Researcher: The target is the bacterial ribonuclease VapC: MTVVVDASVVVAALVDAGSAGTWAEDLLQSEPLAAPHLMPVEAANIVRRAAIAGDISTDVAALAHMDLVTLPVELFPYEPFAPRVWELHRNLTAYEAWYVSLAEALGASLATLDGRLRRSSGPRCRFLAPANRPSRRPKAQ

The starting design is an antibody Fv, numbered sequentially along each chain: VH: QVQLVQSGAEVKKPGASVKVSCKASGYTFTDHDMNWVRQAPGQGLEWMGEIYPGDGDTYYDEKFQGRVTMTRDTSISTAYMELSRLRSDDTAVYYCARKPLLGGGQYSYWGQGTTVTVSS VL: DIQMTQSPSFLSASVGDRVTITCRASQSISKSVAWYQQKPEKAPKRLIYKASDLQSGVPSRFSGSGSGTEFTLTISSLQPEDFATYYCQQGYDDSGTFGQGTKLEIK

Predicted structure:
Amino acid sequence: MTVVVDASVVVAALVDAGSAGTWAEDLLQSEPLAAPHLMPVEAANIVRRAAIAGDISTDVAALAHMDLVTLPVELFPYEPFAPRVWELHRNLTAYEAWYVSLAEALGASLATLDGRLRRSSGPRCRFLAPANRPSRRPKAQ
Amino acid sequence: QVQLVQSGAEVKKPGASVKVSCKASGYTFTDHDMNWVRQAPGQGLEWMGEIYPGDGDTYYDEKFQGRVTMTRDTSISTAYMELSRLRSDDTAVYYCARKPLLGGGQYSYWGQGTTVTVSS
Amino acid sequence: DIQMTQSPSFLSASVGDRVTITCRASQSISKSVAWYQQKPEKAPKRLIYKASDLQSGVPSRFSGSGSGTEFTLTISSLQPEDFATYYCQQGYDDSGTFGQGTKLEIK
């Protein structure tokens, strides 16, 4: 079953050695993946920020970026989802609403590590998250 | 340069409280969990709890639940750890440590430590 | 709760020796291990993260290995400045449990 993945899940799969990373890796290996075109940009910026912050080496960041670029994910443009994104604008950012709208349109679950997004009103899709309490999502720029 | 600068040494009597500060600079304070770790004289490192400065959410080790309070002031990029009902075995060096943005719960940067002595 | 058991607790060695310190987790923690060096009256310094990734500025004589439940820190040729206490830490869950430490002393 196709799963829509956000940047937090993709980055966790690529670089997080903890339980969120293990969960994300297993998810990315077991299901066909979809995401908005925004996802790789958000993920790249999270990796960039981590390298600048000194949390990972420049070599680790470069390898993660290479893996991100080659990840088999079907990417979707914004325009087909714009009407639904706008319906959600009072409760969600346009970024969040794009992921939600895509998941709704595909009849897919949205995988995210963001607890606030999962608890929000408005979405009609199911969410996937690790069974433990959610990790903090690194901010996109 | 990432830097964590802690408040100075404290001497307290049993039953009192202590509040240690940790001022962060060189990074976005609200992005990274801040952890508190202590070390009694001649002993190992003991995790106490963490706070996420972005929303103030906290998670404490069971041993300290009910005695520890972790807070922050985002306007001055400062985290705080308060330990109440002090006992002599709370004598330790208290460290703040920054959790990485990525890579699990391993600490990339540490404060210099704050010595807290509890004696009558 | 994830427990980290570090061995040996105490290690005596000479300059130039190859030294190995081990850490065993009570459950699989993948590669979520960091190693720290602590000198007297100083904060710990991270040497290794993600089991084997070397922290920037750390000499290449330090290396880490392992996955699952068993992890090692190796110093290939011990230098005078390496006499310190070493700790492993799991980062698999939010609690960040430490091993009890290994004090490395001059023989």

How does it sit?

Modeller: Every structure and binding outcome here is a prediction, with no measurement behind it. Binder residues carry VH or VL; all others are the target's. In CDR-H3, VH L101 lies against R49, A50 and P138, and VH L102 against V11, V15 and A50. Target D55 meets VH R98, VH P100 and the VH L101 backbone. Salt bridges join VH D31 to R49, VH D33 to R136 and VL D94 to R133. VL K50 rests on A17, and VL Y92 on G18 and S19.

Researcher: What does VH Y52W/G104H with VL S30V do?

Modeller: Predicted affinity falls sharply. VH Y52 lay against R136, while VH G104 skimmed the D16–G18 loop and VL S30 grazed A17 and T22. The new design has no reliable pose, so contacts cannot explain the loss. The start remains the current lead.

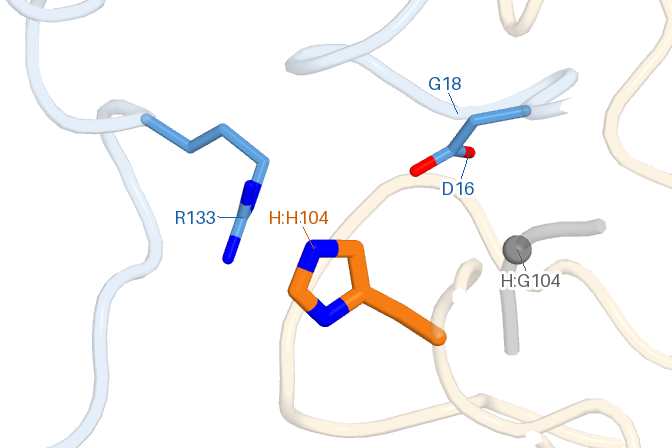
VH G104H is shown with target D16, G18 and R133, the old side chain in gray, the new in orange and target residues in blue. The close-ups each come from a single predicted structure, whose polar contacts are dashed; some don't hold up in repeat predictions, and the text doesn't count them.

Researcher: And VH G105Y with VL S32Y/D53Y?

Modeller: Predicted binding is much weaker. Of the original residues, only VL S32 reached the target, brushing A17 and G18. The tyrosines may be too bulky, but without a trustworthy pose that is conjecture.

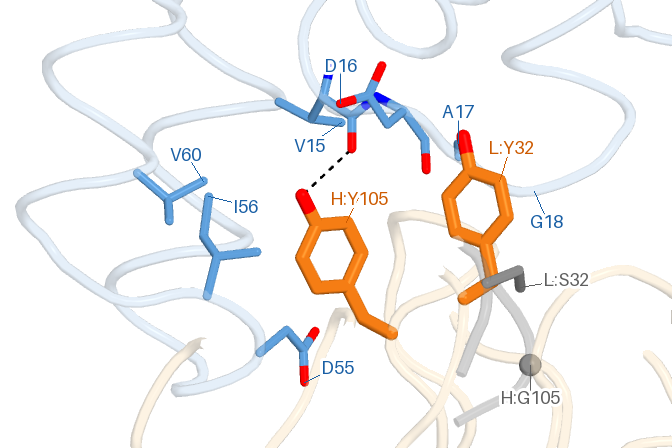
VL S32Y and VH G105Y appear with target V15–G18, D55, I56 and V60.

Researcher: What about VH D57E/P100A with VL S32N?

Modeller: Predicted affinity decreases, so the start still leads. Alanine removes the proline ring that rested on D55 and may loosen CDR-H3. The pose is uncertain, however, and no single change can be blamed.

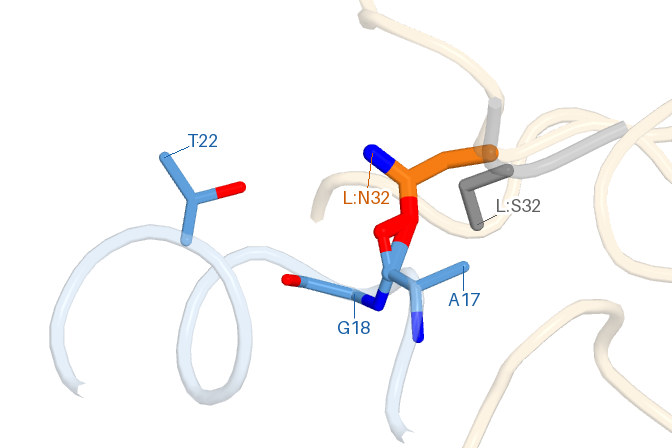
VL S32N is shown with target A17, G18 and T22.

Researcher: How does VH Y52K with VL G91T fare?

Modeller: The modelled interface improves, making this the current lead. VL G91 hardly reached G18, whereas threonine brings a hydroxyl and hydrogen-bonds to the A17 backbone. VH K52 gives up the tyrosine's contact with R136. Hydrogen bonds also appear from the VH G103 backbone to D16, and from VL S32 and VL R46 to the backbones of A17 and D55, respectively. A better-anchored target loop plausibly explains the gain, though neither change is isolated.

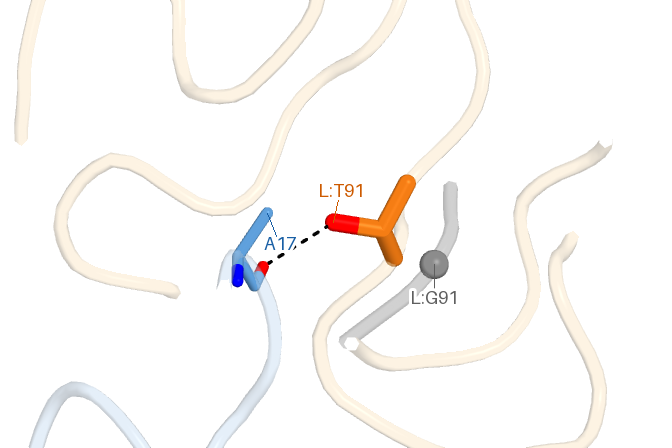
VL G91T is drawn with target A17.

Researcher: What happens with VH P100W and VL T91A?

Modeller: The pair is predicted to be strongly deleterious and is dropped. Alanine lacks the hydroxyl for bonding to A17, and tryptophan puts a large ring where proline met D55. Either could matter, but no dependable pose emerges.

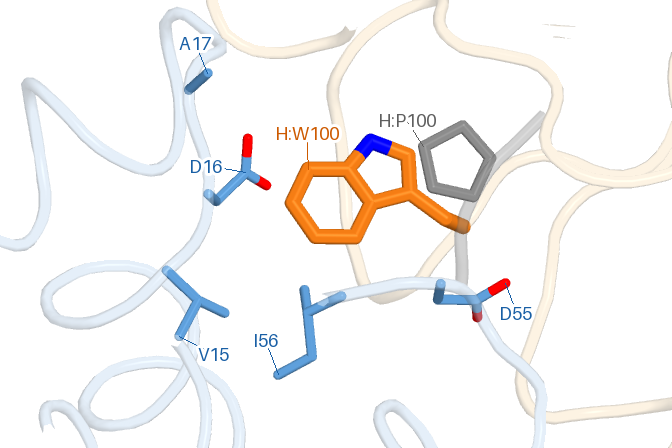
VH P100W appears with target V15, D16, A17, D55 and I56.

Researcher: And VL Y92W alone?

Modeller: Predicted affinity rises, and the change joins the current lead. Tryptophan keeps the backbone hydrogen bonds and packing with S19, and its larger ring also reaches T22. VL S30 gains a hydrogen bond to T22, while VH L102 loses contact with V15. Wider coverage of the helix bearing S19 and T22 probably outweighs that loss.

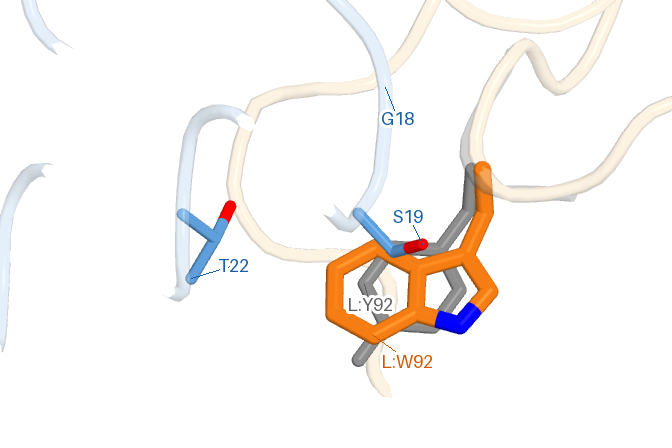
VL Y92W is shown with target G18, S19 and T22.

Researcher: What does VH L102M do?

Modeller: It is predicted to be neutral, so leucine stays. Both side chains contact V11 and D16, and methionine adds A12 to no clear benefit. This largely nonpolar patch seems to accept either.

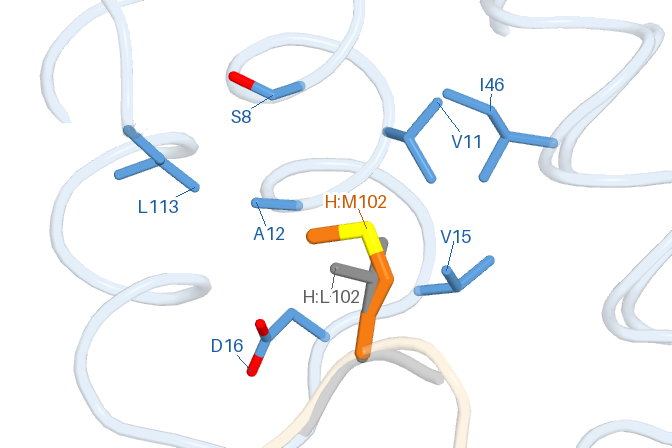
VH L102M appears among target residues including V11, A12, V15 and D16.

Researcher: How about VH R98N/P100G?

Modeller: The modelled interface deteriorates badly, and the current lead stands. Arginine formed a salt bridge with D55 and a hydrogen bond to the A53 backbone; the shorter, neutral asparagine makes neither. Glycine only grazes D55, where proline sat snugly. The pose shifts, bringing VH K52 near the like-charged R133. VH L101 trades R49 for I46, and VH L102 and VH G103 let go of D16, although VH V2 gains A53. I infer that gripping D55 helps position the whole binder.

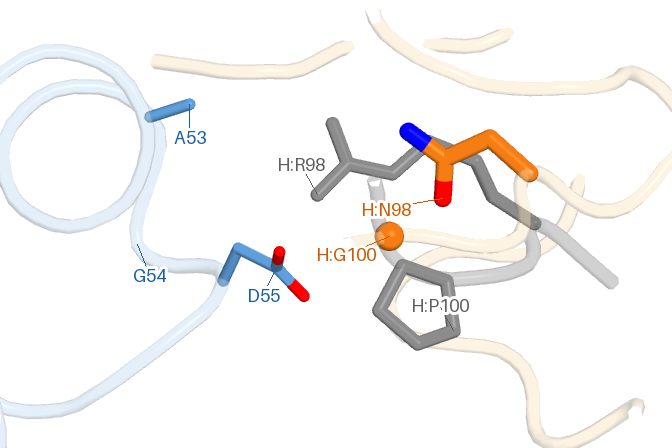
VH R98N/P100G is drawn with target A53, G54 and D55.

Researcher: And VH D31Y/E50D/G103S?

Modeller: Predicted affinity decreases steeply, so none is kept. In the current lead, VH D31 pairs with R49, VH E50 pairs with R136, and the VH G103 backbone bonds to D16. Removing a charge, shortening an acid and restricting a glycine could each hurt, but the pose is too uncertain to tell.

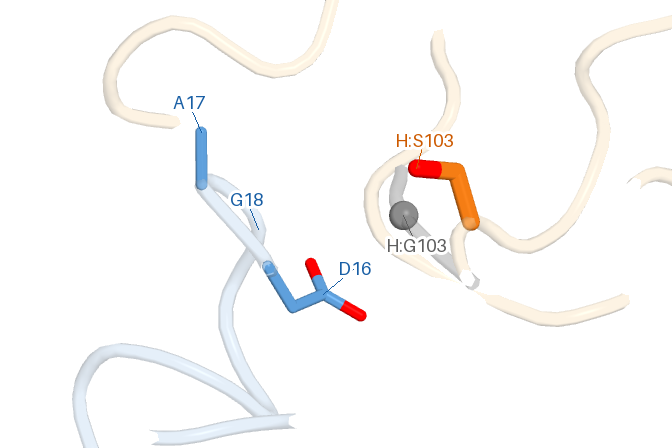
VH G103S is shown with target D16, A17 and G18.

Researcher: What comes of VH K52D/G54D/L102M?

Modeller: Predicted binding is stronger, and this becomes the current lead. Where neither old residue held a contact, VH D52 forms a salt bridge with R136 and VH D54 with K139, suiting the target's basic tail. VH M102 keeps V11 and exchanges D16 for V15, I46 and P138, and VL K50 gains a hydrogen bond to the L14 backbone. Since methionine alone is neutral, the acids are the likelier cause, though the changes may cooperate.

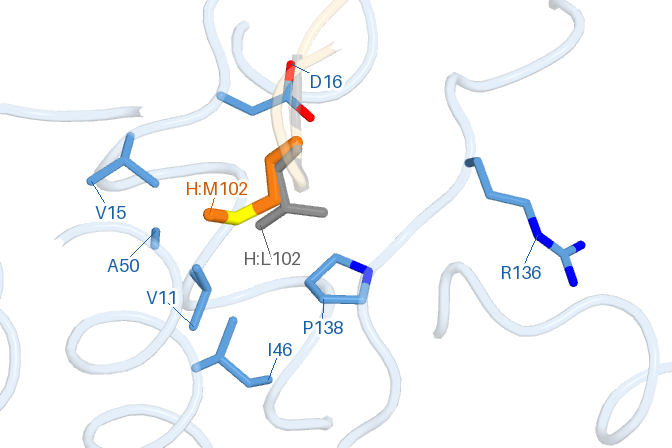
VH L102M appears with target residues including V11, V15, I46 and P138.

Researcher: What about VH R98K/M102V/Q106D?

Modeller: Predicted affinity increases, and all three enter the current lead. Lysine preserves the D55 salt bridge and the bond to A53, and VH Y27 now lies against A53 as the arginine did. Valine holds V11, V15 and P138, swapping I46 for D16. VH position 106 only brushes A17 either way, and VH G103 loses its bond to D16. These contacts do not clearly explain the gain.

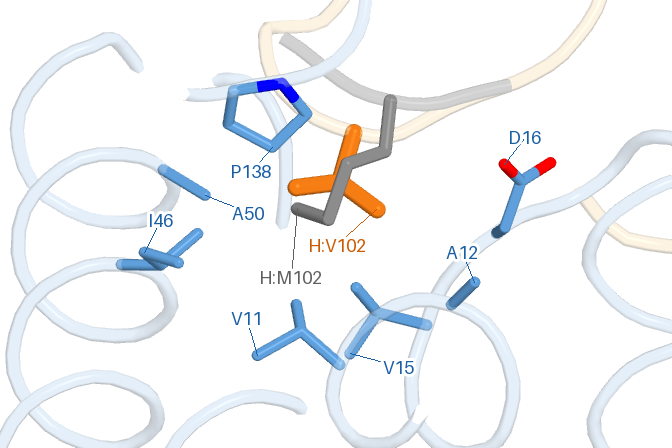
VH M102V is drawn with target residues including V11, V15, D16, I46 and P138.

Researcher: And VH D52E/D54W?

Modeller: Predicted binding is essentially unchanged, so the aspartates stay. In the current lead they no longer hold steady contacts, and neither do their replacements, though VH Y59 picks up R137. That suggests their earlier salt bridges are dispensable here.

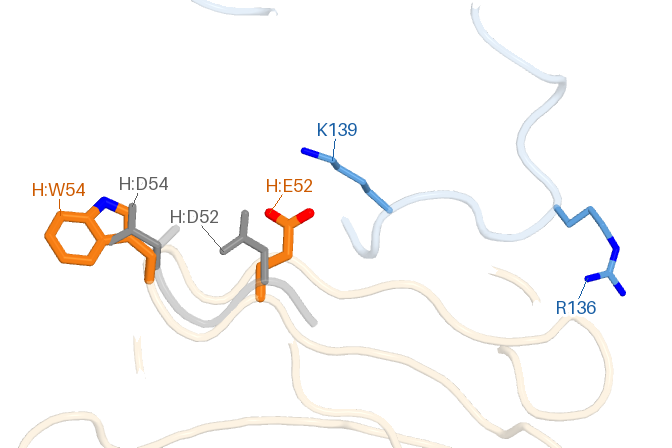
VH D52E/D54W is shown with target R136 and K139.

Researcher: How does VH L101I/V102F with VL S32N do?

Modeller: Predicted affinity falls a long way, leaving the current lead in place. Isoleucine loses P138, as does phenylalanine, which spreads onto A50, D55 and I56. Asparagine lies against A17 and G18 but lacks serine's hydrogen bond to the A17 backbone. VH D33 gains a salt bridge with R136, yet the added contacts apparently cannot make up for a poorer fit.

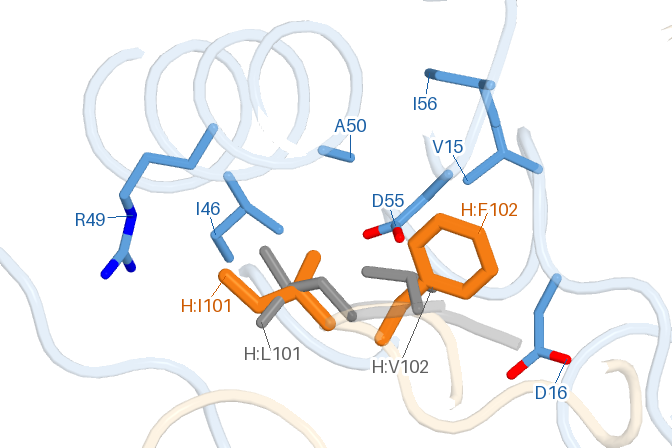
VH L101I/V102F appears with target residues including V15, R49, A50, D55 and I56.

Researcher: What about VH G103Y alone?

Modeller: It is predicted to be deleterious, and glycine stays. Glycine skimmed D16 and A17, while tyrosine lies against L113 and S135–P138, hydrogen-bonding to the R136 and R137 backbones. VH D33 again pairs with R136, but VH V102 loses V11 and VL K50 its bond to L14. Engaging the tail seems to cost more valuable contacts on the helix.

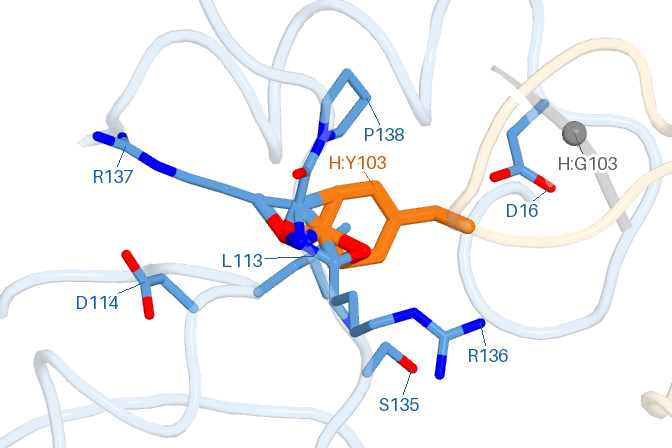
VH G103Y is shown with target D16, L113, D114 and S135–P138, the old binder laid onto the new pose.

Researcher: And VH D52Y/L101I with VL W92Y?

Modeller: The modelled interface deteriorates greatly. VH Y52 gains packing and a hydrogen bond with R136, but VH I101 loses P138 and VL Y92 loses T22. The VL change undoes an isolated predicted gain, and isoleucine's branch near the backbone may fit less well than leucine, though their shares cannot be separated.

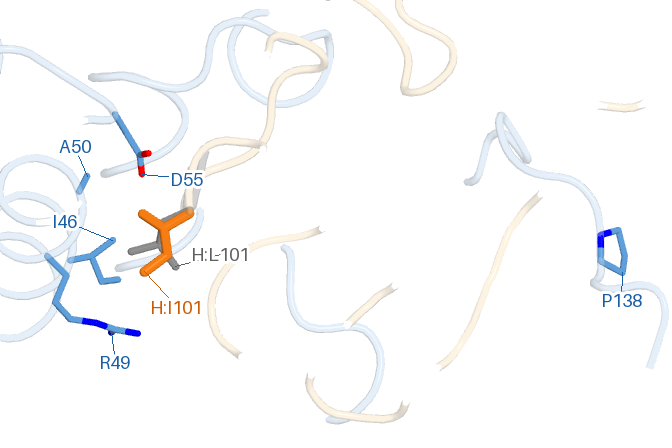
VH L101I is drawn with target I46, R49, A50, D55 and P138.

Researcher: Which design ranks highest overall?

Modeller: The one carrying VH Y52D/G54D/R98K/L102V/Q106D and VL G91T/Y92W. Its interface is confidently modelled, and its predicted binding is far stronger than the start's: VH: QVQLVQSGAEVKKPGASVKVSCKASGYTFTDHDMNWVRQAPGQGLEWMGEIDPDDGDTYYDEKFQGRVTMTRDTSISTAYMELSRLRSDDTAVYYCAKKPLVGGGDYSYWGQGTTVTVSS VL: DIQMTQSPSFLSASVGDRVTITCRASQSISKSVAWYQQKPEKAPKRLIYKASDLQSGVPSRFSGSGSGTEFTLTISSLQPEDFATYYCQQTWDDSGTFGQGTKLEIK

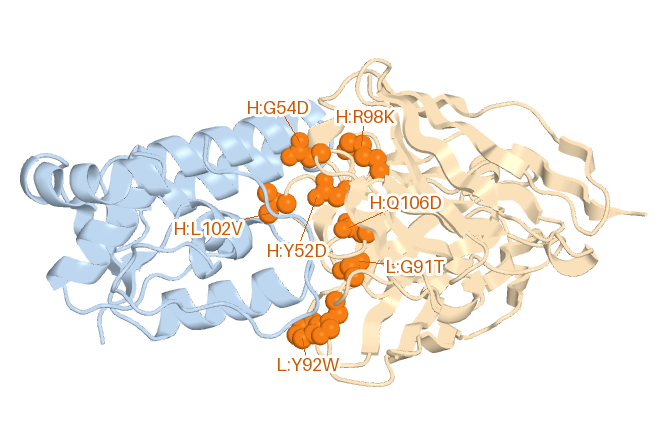
The whole final complex shows the target in pale blue and the binder in pale orange, with side chains that differ from the start as orange spheres.

Researcher: So what does this target want from a binder?

Modeller: The predictions favor a CDR-H3 that holds D55 with a positive side chain at VH 98 and proline at VH 100. They favor leucine at VH 101 against R49, A50 and P138, and a nonaromatic hydrophobic residue at VH 102, whether valine, leucine or methionine, near V11 and V15. On VL, they favor small hydrogen-bonding side chains at 32 and 91 for the A17 backbone, and tryptophan at 92 across S19 and T22, the only gain shown by a single change. An acid at VH 31 complements R49, while those at VH 52 and 54 look more replaceable.

Designs fare worse when they put bulk on the glycines at VH 103–105, replace VH P100, or carry isoleucine at VH 101 or phenylalanine at VH 102, though only VH G103Y is tested alone. Extra contacts with the basic tail seem a poor trade for the hold on V11–T22 and D55.